The starting design was a 74-residue minibinder, modeled with a helix and a strand lying against General secretion pathway protein GspB from Burkholderiales. The target sequence used here may represent just one domain of that protein.

Target sequence: MYAQAELPAEVQKDLPKLAISGGVHSENAAQRMLVVGGQVLSEGAEVAPGVVLEQIRAGTAVLRFRGYRYSVGY

Starting binder sequence: SLRELRRFVRSLARTAIRNGGTVRLVFGDALRVRLRSRDGKTVYISVESDVDEDELDVIIDLFREYGFRVYVEN

Backbone model:
């Protein structure tokens, strides 16, 4: 898994910017959610074109884009 | 914004915490709270950071609106 800055340069250029303003973490996956672009989204959701929210961790979101898994803080 | 927070908390109160459990809510720069419920009818709020009173009031009011009994812990 990559930090966002570790992604290949071509991937970084095409990566949609995410406006993450908050989230909820729980040991119960059904309770997890992330606020992106003012929308409340759960694990498995497409949060931007081609970007899937794979996992919400405590303070970190794991995303997938073009087959790369990367993390961002929240 | 309080509007984003209101939407976020409303989603949490409607669905996520109804099954009980503990969640950690993170919003914006400063709002860090833990919400705990055993029965999906009472919620205990533990403040983990300096919190804006307006933001805390939004959380309290929305959980009450959805029928929860709310207690704030320090």

The binder's first strand ran alongside a target strand, with backbone hydrogen bonds joining binder R24, V26 and G28 to target H25, G23 and S21, respectively. Beside this pairing, the binder's first helix laid F8 and L12 on a largely hydrophobic surface around target V24. The loop between the helix and the strand met the target's S26 and Q31.

All structures here were computed rather than measured, as was every verdict on whether binding rose, fell or held steady. Each candidate was made from the best design so far, called the reference, and compared with it.

## Candidate 1: position 7

The first mutation was R to I at position 7, in the binder's helix, where the arginine had formed a hydrogen bond to the backbone of target G38. As modeled, it appeared to leave binding about the same, and the starting design remained the reference.

The isoleucine only grazed target G38 and V40, while binder E4 gained a hydrogen bond to target S21. Either the arginine's bond was worth little or the new one made up for it.

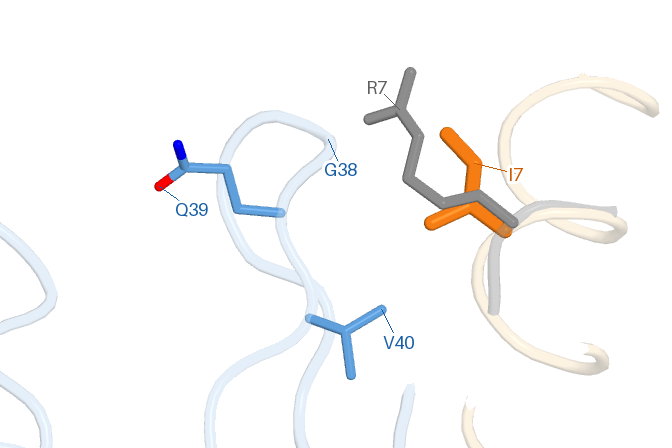
R to I at position 7, with the old side chain in gray, the new one in orange, and target G38, Q39 and V40 in blue. In every panel, a dashed line is a polar contact in that particular model; the text counts only contacts that most of the models share.

## Candidate 2: position 24

R to N at position 24 altered a strand residue whose backbone paired with that of target H25. The prediction suggested that this might make the binder less potent, and the mutation was dropped.

The variant could not be placed on the target with confidence. Asparagine tends to favor turns over strands, so it may have unsettled the backbone shape needed for pairing.

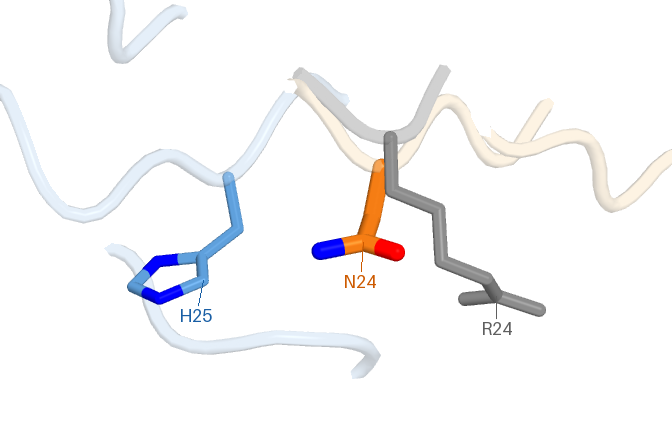
R to N at position 24, beside target H25.

## Candidate 3: position 23

In the loop just before the binder's strand, V to Y at position 23 replaced a side chain nestled against target V24, S26 and Q31. In this binder, the mutation sharply reduced predicted binding, so the valine stayed.

No reliable bound arrangement emerged. A tyrosine ring is much larger than valine, and it probably lacked room where the loop approached the target.

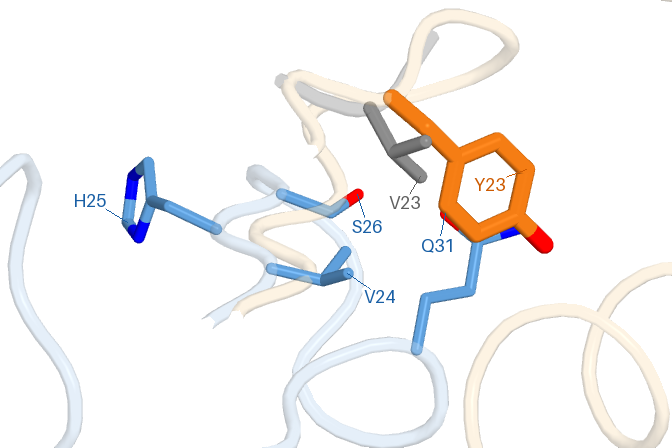
V to Y at position 23, laid onto the earlier design's pose near target V24, H25, S26 and Q31.

## Candidate 4: position 25

Next came L to K at position 25, a strand site where leucine had rested on target V24. Relative to the reference, the computed affinity was greatly lowered, and the candidate was set aside.

Its position on the target was uncertain. A likely explanation is that lysine brought a charge into a hydrophobic contact, where shedding water is costly without an opposite charge nearby.

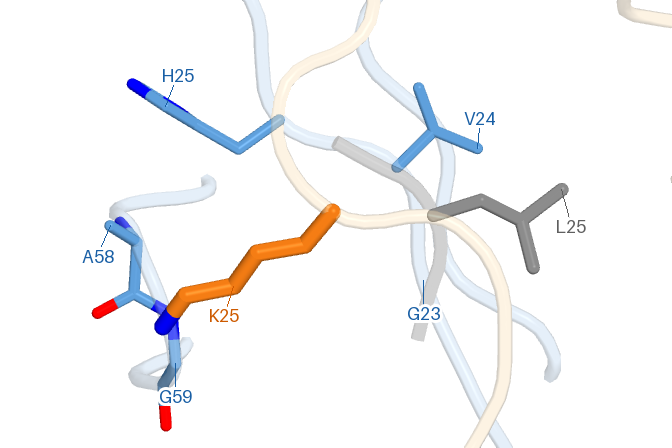
L to K at position 25, superimposed on the earlier design's pose with target G23, V24, H25, A58 and G59.

## Candidate 5: position 27

F to R at position 27 removed an aromatic ring that had lain against target S21, at the end of the binder's strand. In the model, this appeared to impair binding severely, and the reference was unchanged.

There was no trustworthy complex to inspect. The flat, nonpolar ring may have supported this end of the strand pairing in a way that flexible, charged arginine could not.

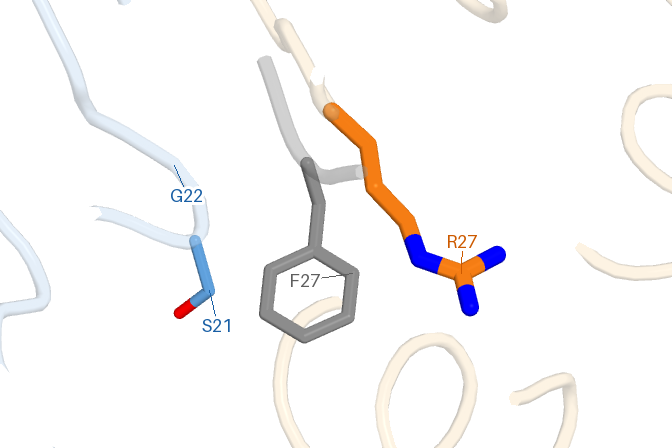
F to R at position 27, next to target S21 and G22.

## Candidate 6: position 24

R to S at position 24 returned to the arginine whose backbone bonded to target H25. The calculation indicated that serine might render the binder less potent, so it was not kept.

The backbone bond to target H25 survived, which left the loss unexplained by the contacts. Since serine and asparagine both fell short, arginine may have offered something through its length, its charge or its greater ease in a strand.

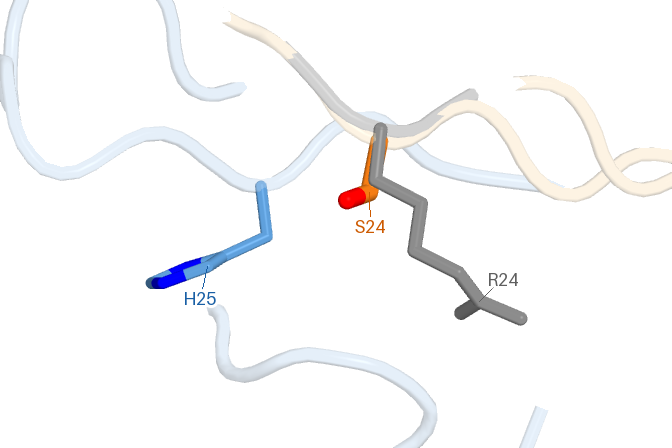
R to S at position 24, shown with target H25.

## Candidate 7: position 8

F to W at position 8 enlarged a helix side chain that had spread across target G22, G23, V24, M33, V35 and V40. The mutation cut predicted binding by a wide margin and was discarded.

The modeling gave no dependable placement for this variant. Tryptophan is also aromatic and largely hydrophobic, so the trouble was probably its bulk, which could have held the helix away from the target.

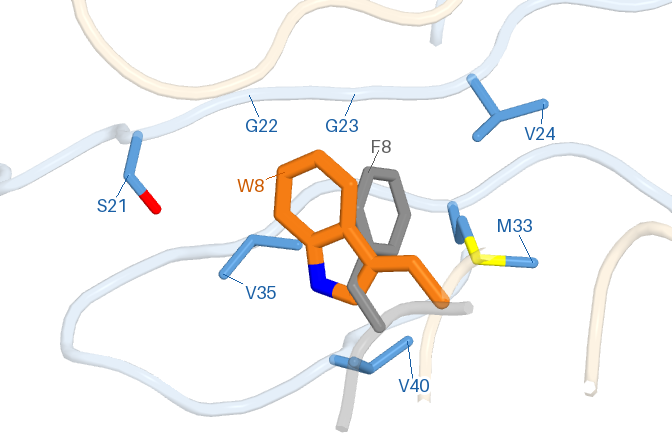
F to W at position 8, among target G22, G23, V24, M33, V35 and V40.

## Candidate 8: position 12

One helical turn along, L to I at position 12 reshaped a side chain that had touched target V24. The expected affinity was neither clearly raised nor lowered, and the reference kept its leucine.

Isoleucine reached both V24 and M33 of the target, but binder L25 lost its contact with target V24. This looked like an even trade among neighboring hydrophobic side chains.

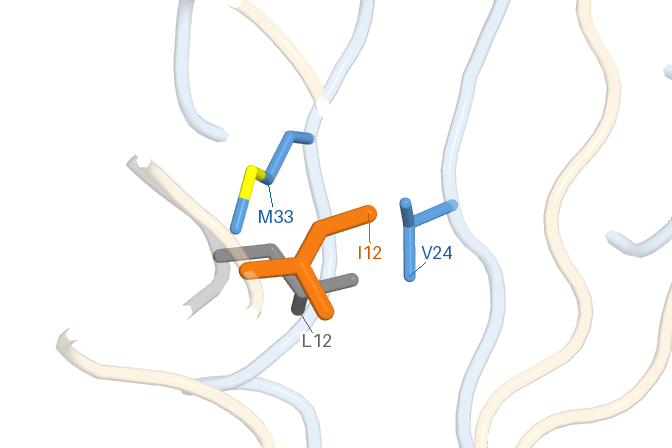
L to I at position 12, facing target V24 and M33.

## Candidate 9: position 27

F to I at position 27 exchanged the ring beside target S21 for a smaller, branched side chain. When modeled, it appeared to weaken binding drastically, and phenylalanine was retained.

As with arginine here, the bound geometry could not be settled. Hydrophobic character alone was apparently not enough. The ring's size and shape may have mattered, either for meeting the target or for supporting the binder's own fold.

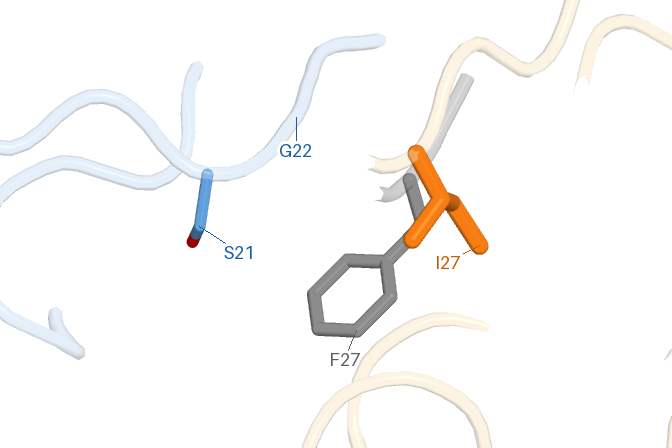
F to I at position 27, near target S21 and G22.

## Candidate 10: position 23

V to P at position 23 changed the loop residue that sat against target V24, S26 and Q31. The prediction was that this might make the binder more potent, and the candidate became the new reference.

Of those contacts, proline kept only target Q31. Binder F8 also lost touch with target G22, binder L12 with target V24, and binder T22 gave up its backbone hydrogen bond to target S26. The contacts therefore did not explain the gain. Proline restricts backbone rotation, and it may have held the loop in a shape suited to the strand pairing that followed.

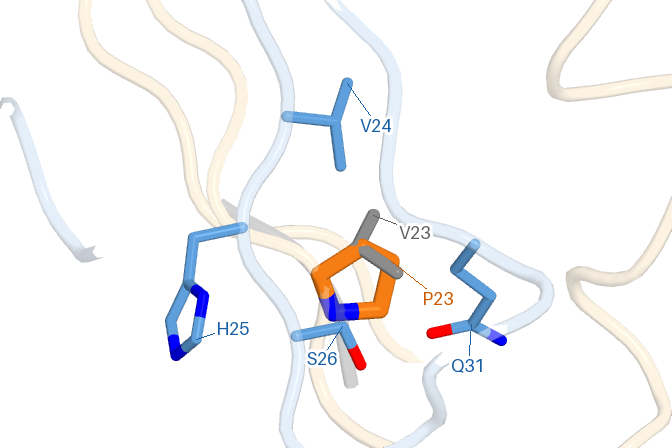
V to P at position 23, alongside target V24, H25, S26 and Q31.

## Candidate 11: position 11

With P23 now in the binder, S to D at position 11 put a negative charge on the helix where serine had contacted target M33. The mutation did not appreciably alter predicted binding and was not carried forward.

Aspartate made only a glancing contact with target V40. The position probably lay at the rim of the interface, where a charge could stay in water.

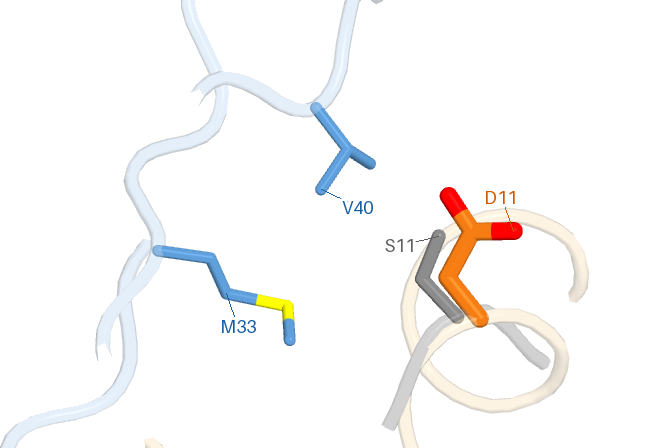
S to D at position 11, with target M33 and V40.

## Candidate 12: position 8

F to L at position 8 trimmed the helix side chain that, in the current reference, covered target G23, V24, M33 and V35. The computed affinity was greatly raised, and this candidate, carrying both L8 and P23, took over as the reference.

Leucine kept all those contacts and also reached target V40, while binder E4 came to rest against target V35. Together with the tryptophan result, this suggested that fit mattered more than hydrophobic bulk. A smaller, nonaromatic side chain may have let the helix settle more snugly.

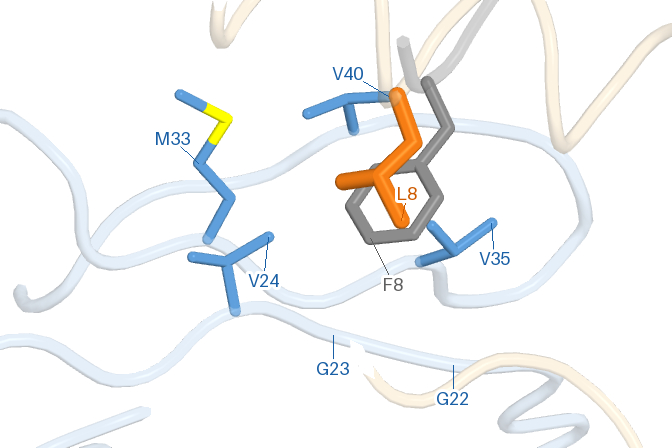
F to L at position 8, shown with target G22, G23, V24, M33, V35 and V40.

## Candidate 13: position 23

P to G at position 23 took away the proline ring that leaned on target Q31. As modeled, the change appeared to impair binding, and proline stayed.

Glycine merely brushed target V24, H25, S26 and Q31, although binder T22 regained its backbone hydrogen bond to target S26. Because glycine is the most flexible residue, the result fitted the idea that this loop benefited from stiffness, while the earlier tyrosine pointed to a limit on size.

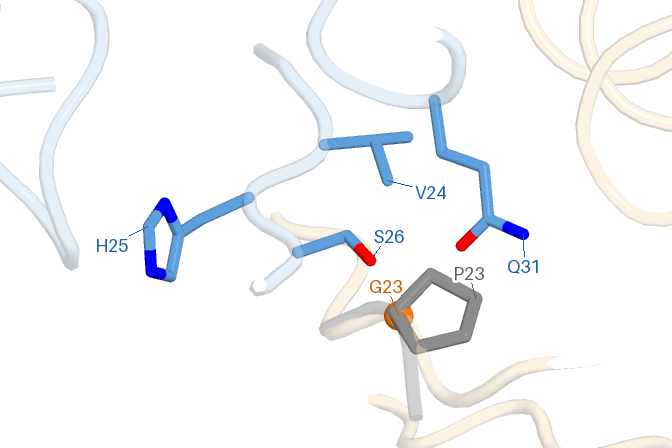
P to G at position 23, beside target V24, H25, S26 and Q31.

## Candidate 14: position 28

G to F at position 28 added a large side chain just past the binder's strand, where glycine had shared a backbone hydrogen bond with target S21. The model suggested that this might leave the binder far less potent, and the mutation was rejected.

Phenylalanine lay against target S21, but the backbone bond was gone. Binder R7, T15 and R24 gained contacts with target V40, Q31 and S26, respectively. Meanwhile, binder E4 parted from target V35, and binder G20 and P23 lost their hold on target Q31. Making room for the ring probably opened the end of the strand pairing and shifted the rest of the interface.

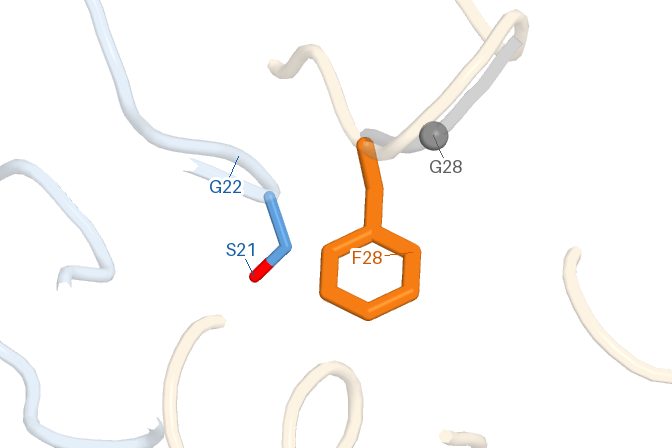
G to F at position 28, next to target S21 and G22.

## Candidate 15: position 27

F to R at position 27 came up again, now in a binder carrying L8 and P23, with the ring still resting on target S21. It heavily reduced predicted binding, and the reference stood.

Once more, no convincing placement was found. The mutations in the helix and loop had apparently not relieved the binder's dependence on this phenylalanine.

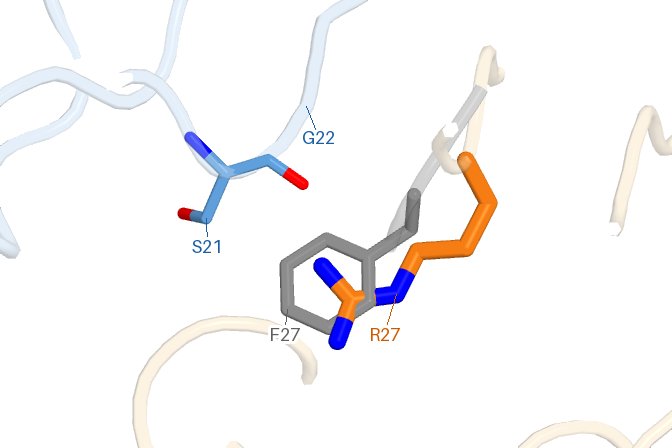
F to R at position 27, overlaid on the earlier design's pose with target S21 and G22.

## Candidate 16: position 11

S to R at position 11 put a long, positively charged side chain in place of the serine touching target M33. Relative to the reference, the predicted affinity was essentially unchanged, so serine remained.

Arginine contacted target M33 and V40 and formed a hydrogen bond to the backbone of the latter. Binder T22 also gained hydrogen bonds to target E27. Exposed hydrogen bonds often just replace bonds to water, which may be why these additions brought no clear benefit.

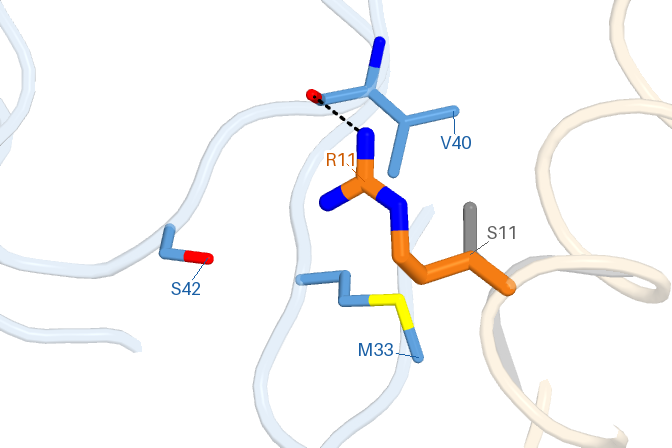
S to R at position 11, near target M33, V40 and S42.

## The final design

The best design overall was candidate 12, which combined V to P at position 23 with F to L at position 8. It was predicted to bind far better than the starting design, and its interface was modeled with confidence.

Final binder sequence: SLRELRRLVRSLARTAIRNGGTPRLVFGDALRVRLRSRDGKTVYISVESDVDEDELDVIIDLFREYGFRVYVEN

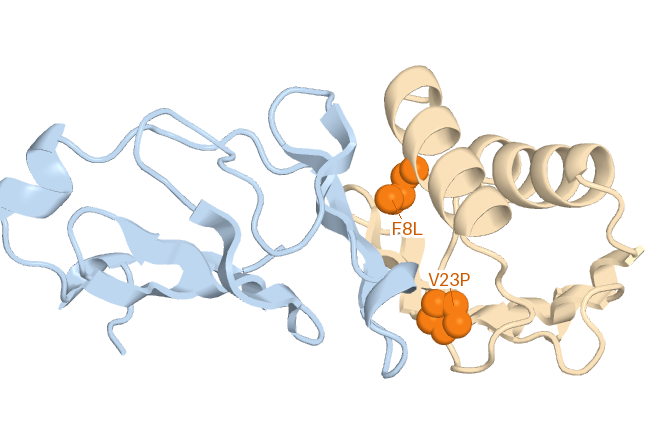
The whole final complex, with the target in pale blue, the binder in pale orange, and the mutated binder side chains L8 and P23 as orange spheres.

## What this target wants from a binder

The predictions favored a binder that paired its backbone at positions 24, 26 and 28 with target H25, G23 and S21. Side chains mattered along this stretch too: arginine over shorter polar residues at binder position 24, hydrophobic leucine at 25, the phenylalanine ring at 27 and glycine at 28.

On the binder's helix, they favored leucine at position 8 to fit the patch formed by target G23, V24, M33, V35 and V40, supported by leucine or isoleucine at binder position 12. In the loop, they preferred a compact, rigid proline at position 23, beside target Q31. Binder positions 7 and 11 tolerated the substitutions tried, and extra contacts from position 11 brought no clear predicted gain.

The binder changes to avoid, on this computed evidence, were tryptophan at 8, bulky tyrosine or flexible glycine at 23, asparagine or serine at 24, charged lysine at 25, loss of the ring at 27, and a large side chain such as phenylalanine at 28.